Engineer: The target is a concanavalin A-like lectin/glucanase from Dothideomycetes: MFLVLLFAIGVFAQSSHYLFGPSFGIRTYPGNNAIIESFETTLLPGAPTDPPQSRLAIWPGLDTSNGDLIQPIVVSSNELMYTSGCGNPGKGYWCVFASTLHNRGQITGKQAPLAGTEGVHILIKYNPSTKKYDQTVSINGKAVSTLSTSSGKANGFYMQTECQGSHKGVVNAHSYVNTTIILEKPEPGWGLRPTRIINATADKAVTADAGKTWFFKSINIKQSLAPNDYKSN

The starting binder is a nanobody: QVQLQESGGGLVQPGGSLRLSCIASGRTSGISLMGWFRQVPGKERTFVSGINWYNGDTYYVNSVKGRFTISRDRAKNTVYLQMNSLKPEDTAVYYCAALAGRDFKTYWGQGTQVTVSS

Co-folded model of the target and the binder:
């Protein structure tokens, strides 16, 4: 009867192509009815691992009710196709683009180079006219990647550090500054109760409109060691 | 598991044209980008052109802009490279590439030789 369950468990204990490291967020949970209409932050990524290795990605993402993840991505990789749209800018650079994970694949905007010394501004906003989430990724005040995708309603966010299982070495500390989140309806206390804190710190969130708009001055992701500080899914 | 098969390479005189095709098969639903790279013996593969699979945005290395055109047919899982005004420096093995899956894994074709010579 349950031999099938035992086989399924054993088969799915395979190593992950990706590992999850430092993280901060307020993710969905039963009884949390908050819906995110707008998410805005500036990521200060720091330098990528040098030399480039297998995939290292840092991203803010919105969980959605249909299982999509709206996740503009800052990535370092030694795979040519991964960085081709960024012009392979070399030492000290990331590649950044708007992206939505949908049905086990990525729908992406244009790729752009991002120096580790630059900030990248990220805006994700629900558009009620199109019923899509609009992503705008900007460097130095100029939009470099955009994407509009249909997803379920956004009901959580998290900042995530992620790597391929073969990535080894120090992953630099980085930060998200001036994070502003606008909810569909006021939700008192929402921003004060992060549900995900893994090797990260944050300034206390503030609201001036009874929990409709939440502001984090800084969310700081600690330096980590891949793979030691990283876990499979 | 995306498999890629190129065709359309050959020998052509300077100023001539070729059209490369690449058919993707296997788990094609997760393709994000497709494109072309080329390699001269003793050198690294270099980017030539790419296309965003969903919205059709195109990318070109500067040396081929205005001469090469990338296009796609999503129904046939096929990417094309129309190469016009070919020059001897375009001589290379041309590889089809696809970027696919959650983690953007790169898949490569076997390559097709393009030779531009009188």

Where do they meet?

Analyst: Every structure and outcome here is a computational prediction, with no assay behind it. Numbering is sequential along each chain, not an antibody scheme. The binder's framework and CDR3 cover target L80, M81, Y82 and S84, while all three CDRs approach the target's loop and strand from R104 to T108.

Engineer: Does G30W improve or worsen binding?

Analyst: It improves predicted binding and becomes the incumbent, our best design so far. Glycine in CDR1 only grazes target G105, whereas tryptophan lies against target R104. A broad aromatic face probably suits arginine's long chain and flat tip.

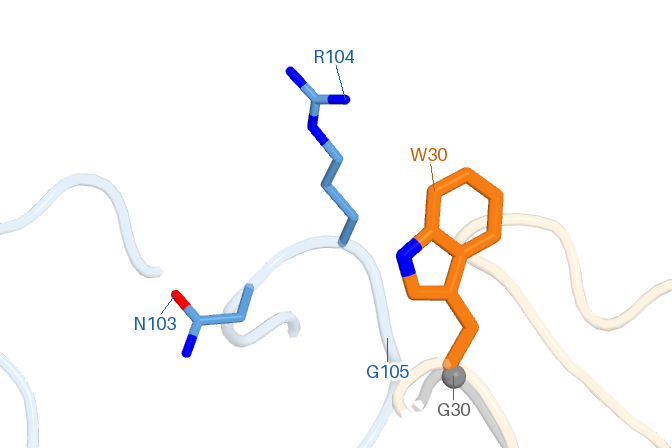
G30W is shown near target N103, R104 and G105, with the old side chain gray, the new one orange and target residues blue. Dashes in these pictures mark polar contacts in a single prediction; the text counts only contacts that most of the models share.

Engineer: Would L33F with Y54G make a stronger or weaker binder?

Analyst: Much weaker, by prediction. In the incumbent, CDR1's L33 hardly reaches target M81 and Q111, and CDR2's Y54 rests on target I107. The mutant has no reliable pose, so the effects of adding one ring and removing another stay unresolved.

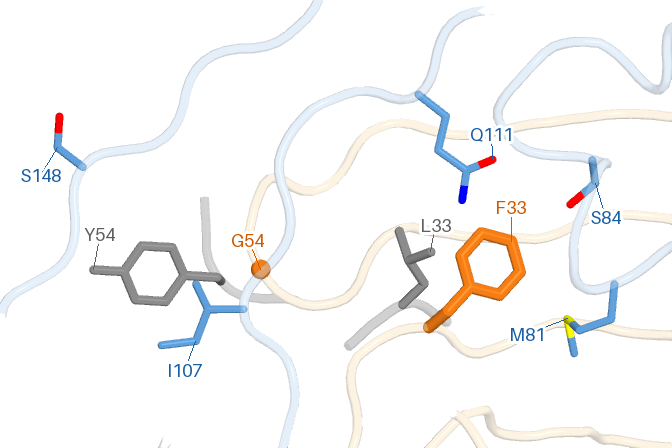
L33F and Y54G are shown with target M81, I107 and Q111.

Engineer: How does Y59K with G101Y stack up against the incumbent?

Analyst: Far behind on predicted binding. Beforehand, CDR2's Y59 skims target K110, and CDR3's G101 skims target R104 and Q106. The mutant cannot be placed confidently. Tyrosine may crowd the space beside the glycine, but neither substitution is tested alone.

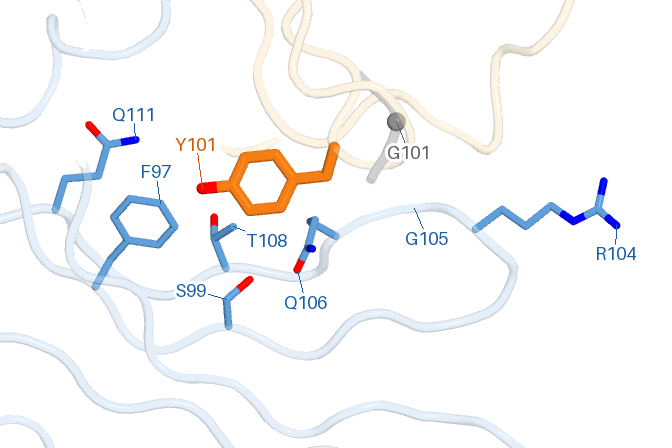
G101Y, laid onto the earlier design's pose, is shown with target F97, R104 and Q106.

Engineer: Do L99A and G101T together help or hurt?

Analyst: They hurt modelled binding badly. In CDR3, L99 originally covers target M81 and Y82, while G101 makes little contact. No dependable pose emerges, so lost hydrophobic cover and a crowded loop are only possible explanations.

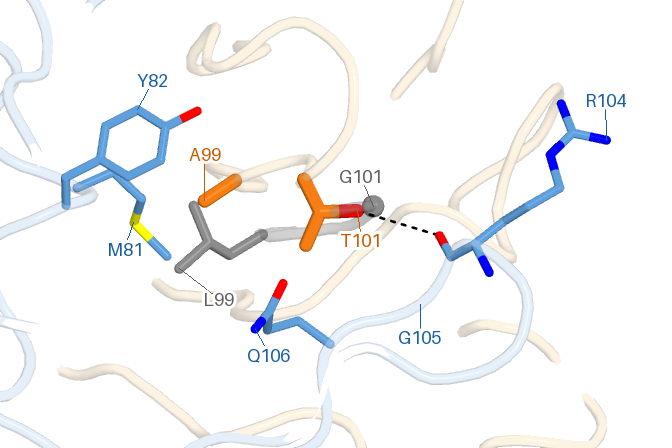
L99A and G101T are shown with target M81, Y82, R104 and Q106.

Engineer: Would you call L33R with F104M stronger or weaker?

Analyst: Stronger in the predictions, and both are carried forward. Binder R33 hydrogen-bonds to target Q111, which leucine scarcely reaches. In CDR3, methionine keeps phenylalanine's contacts with target Y82, F97, Q106 and T108, though not I73. Binder D103 also gains contacts with target R55 and Q164. Longer polar reach and more flexible packing may both contribute.

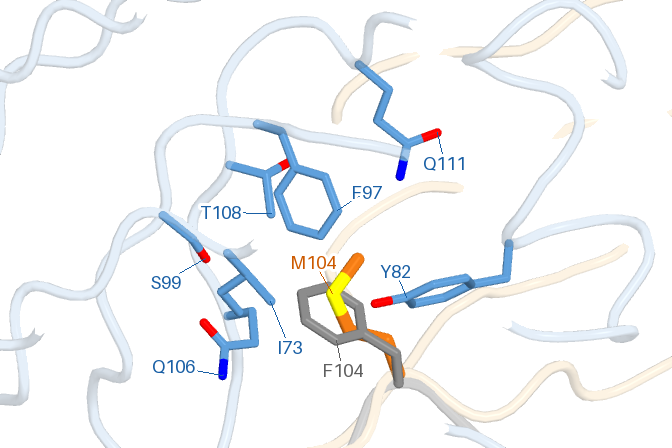
F104M is shown among target I73, Y82, F97, Q106 and T108.

Engineer: Where does S32L stand against the incumbent?

Analyst: Far behind, as computed. The CDR1 serine hydrogen-bonds to the backbone of target Q106. Leucine touches that residue but has no hydroxyl to offer. The pose shifts and binder W30 leaves target R104, suggesting that the small polar side chain helps position the loop.

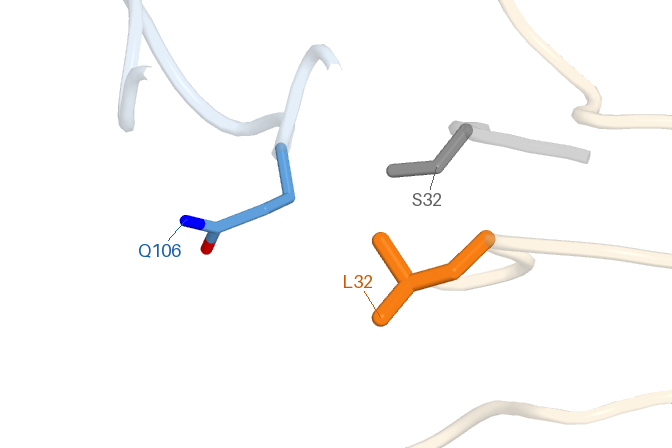
S32L is shown beside target Q106.

Engineer: Does Y54S with D103E improve or worsen things?

Analyst: Neither; the prediction looks neutral, so the incumbent stays. Serine gives up most of tyrosine's contact with target I107. In CDR3, the longer glutamate keeps the hydrogen bond to target Q164, trades target R55 for S16 and Y18, and bonds to Y18's backbone. Gains and losses may cancel.

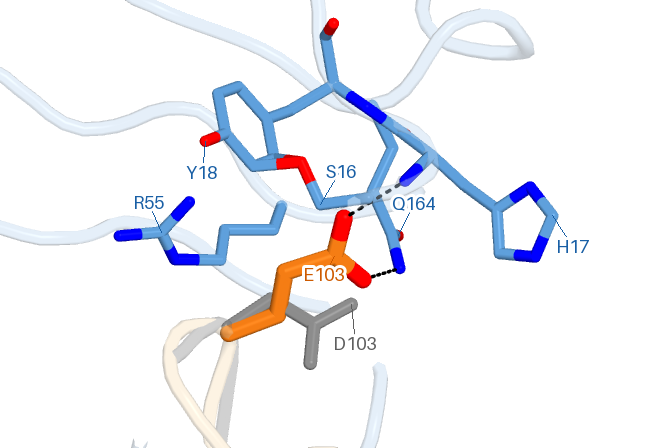
D103E is shown with target S16, Y18, R55 and Q164.

Engineer: Is a mutant with G35Y and L99V stronger or weaker?

Analyst: It is expected to be much weaker. CDR1's G35 only brushes target M81, while tyrosine presses against it and bonds to its backbone. Valine, like leucine, also contacts that methionine. However, binder S32 loses its bond to target Q106, and binder M104 leaves target T108. Repacking around target M81 may disturb the hold on the strand.

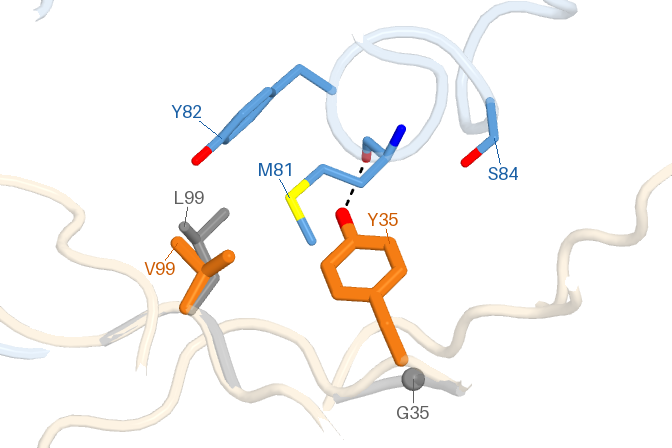
L99V and G35Y are shown with target M81, Y82 and S84, the old binder laid onto the new pose.

Engineer: How does M104F compare with the incumbent?

Analyst: Behind it in predicted binding. Both side chains contact target Y82, F97, Q106 and T108, so the contacts don't explain the gap. This reversal does show that methionine is preferred with binder R33 present, perhaps because it adapts to the pocket better than a rigid ring.

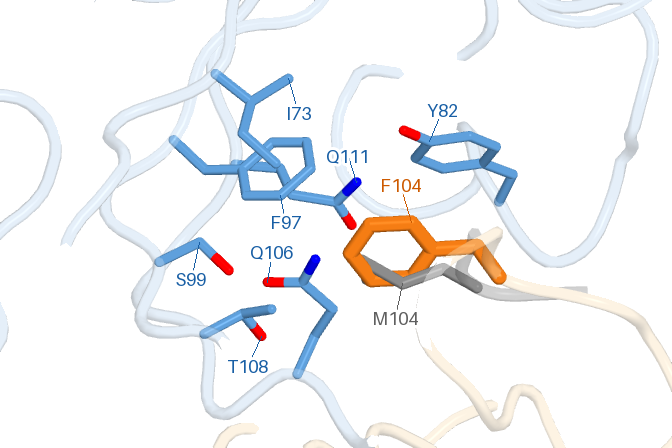
M104F is shown among target Y82, F97, Q106 and T108.

Engineer: Does G101E improve or worsen binding?

Analyst: It greatly worsens predicted binding. Glycine lies lightly along target R104 to Q106. Glutamate meets target Y82 and Q106 and hydrogen-bonds to the former, but the pose shifts, separating binder W30 from target R104 and breaking binder S32's bond to target Q106. Making room for a side chain apparently costs more than its contacts return.

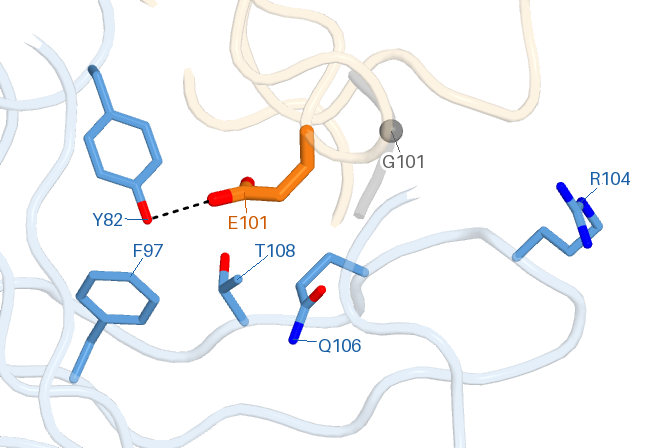
G101E is shown with target Y82, R104 and Q106.

Engineer: Would S32G with G101L be stronger or weaker?

Analyst: Much weaker, as modelled, with no trustworthy pose. The pair removes the hydroxyl that bonds to target Q106 and adds bulk where glycine skirts target R104 to Q106. Either could be responsible.

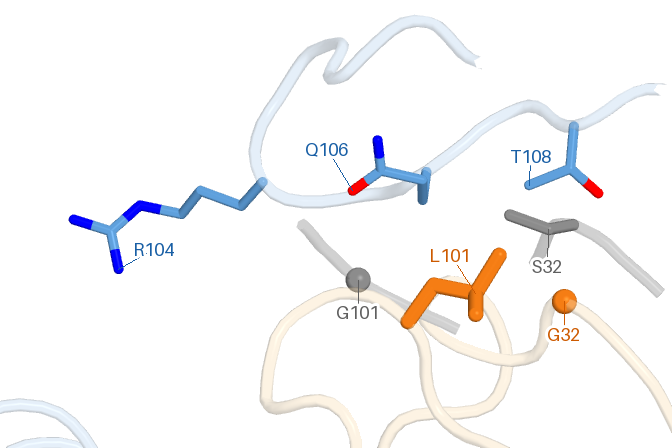
G101L and S32G are shown with target R104, Q106 and T108.

Engineer: How does N52T with D103Y stack up?

Analyst: Ahead in the predictions, making it the new incumbent. In CDR2, threonine loses asparagine's bond to the backbone of target T108. Binder Y103 exchanges aspartate's bond to target Q164 for packing against target Y18, and its backbone bonds to target R55. Binder R33 gains a bond to target S84, and binder D57 and Y59 gain contacts with target K110 and G85, respectively. Binder R102 loses target Y18 and its salt bridge to target E162. Aromatic packing may help outweigh those losses, though neither substitution can take sole credit.

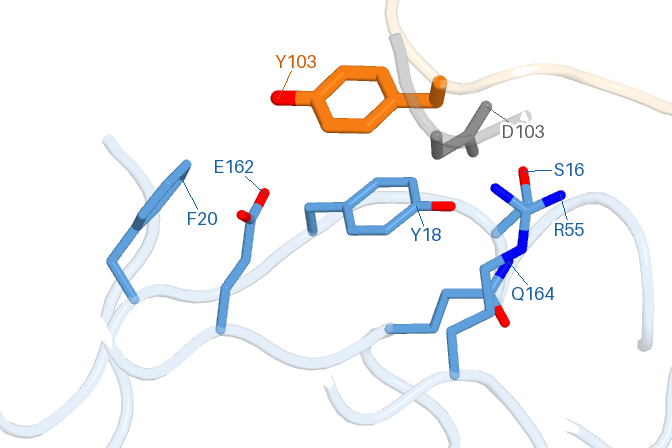
D103Y is shown with target Y18, R55, E162 and Q164.

Engineer: Do Y59F and G101L help or hurt?

Analyst: They hurt computed binding severely. Binder Y59 contacts target G85, K110 and Q111 and bonds to Q111's backbone; phenylalanine, lacking the hydroxyl, keeps only K110. Leucine reaches target Y82, F97 and Q106 where glycine makes little contact, but neighbouring binder R102 loses its backbone bonds to target R104 and Q106. Both sets of lost bonds could matter.

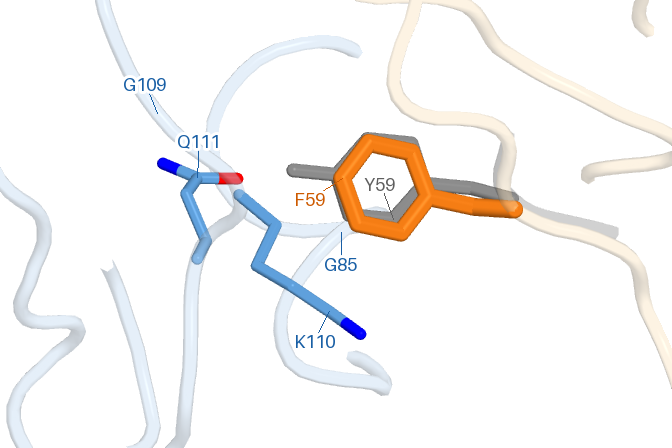
Y59F is shown with target G85, K110 and Q111.

Engineer: Would you expect S32Y with Y54N to be stronger or weaker?

Analyst: Much weaker, the predictions say. Tyrosine replaces serine's bond to the target Q106 backbone with packing against target T108 and a bond to target Q111. Asparagine gives up the contact with target I107. The pose moves, and binder R33 and Y59 lose their bonds to target Q111, possibly displaced by the new ring.

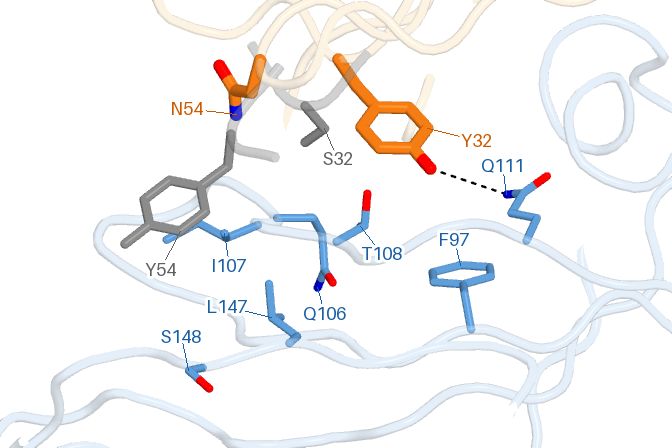
S32Y and Y54N are shown with target Q106, I107, T108 and Q111.

Engineer: Where does N55F with T58K stand against the incumbent?

Analyst: Behind it on modelled binding. Both sit in CDR2. Phenylalanine swaps asparagine's bond to the target T146 backbone for contact with target L147. Threonine grazes target K110, while lysine finds no stable partner. Binder R33 also loses its bond to target S84. The new packing may not repay the lost polar contacts.

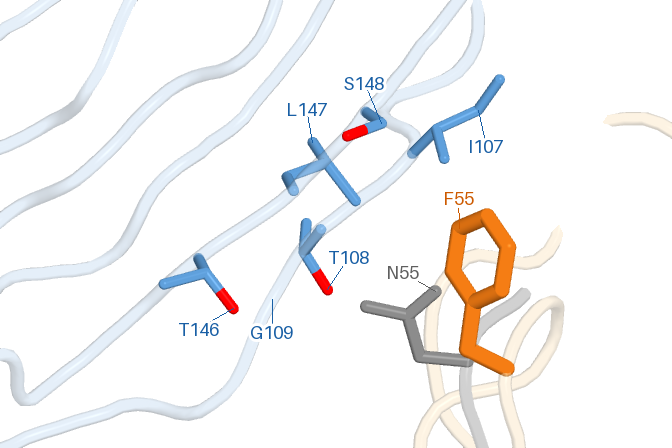
N55F is shown with target I107, T146 and L147.

Engineer: Which design comes out best overall?

Analyst: The one carrying G30W, L33R, N52T, D103Y and F104M. It is predicted to bind far better than the start, with a confidently modelled interface: QVQLQESGGGLVQPGGSLRLSCIASGRTSWISRMGWFRQVPGKERTFVSGITWYNGDTYYVNSVKGRFTISRDRAKNTVYLQMNSLKPEDTAVYYCAALAGRYMKTYWGQGTQVTVSS

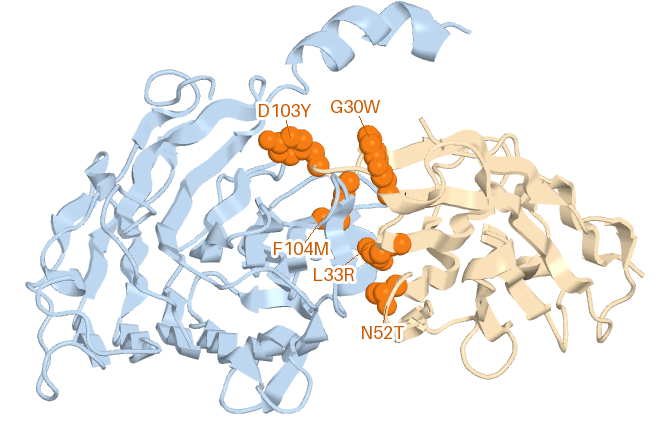
The whole final complex is shown with the target pale blue, the binder pale orange and side chains that differ from the start as orange spheres.

Engineer: What does this target want from a binder?

Analyst: The predictions favor a close fit along target R104 to T108. Single substitutions support four binder residues there: aromatic W30 against target R104, small polar S32 bonding to the target Q106 backbone, G101 leaving room, and flexible M104 beside target Y82 and F97. Binder R102 adds backbone hydrogen bonds.

With less certainty, since the evidence comes from pairs, they favor a long polar residue at binder 33, an aromatic at 103 alongside threonine at 52, and hydrogen-bonding side chains at 55 and 59. Binder F37, A97 and L99 supply hydrophobic cover for target M81.

They argue against replacing binder S32 or G101, since every mutant that does so falls far behind, and against adding bulk that gains local contacts at the expense of existing hydrogen bonds to the target's backbone.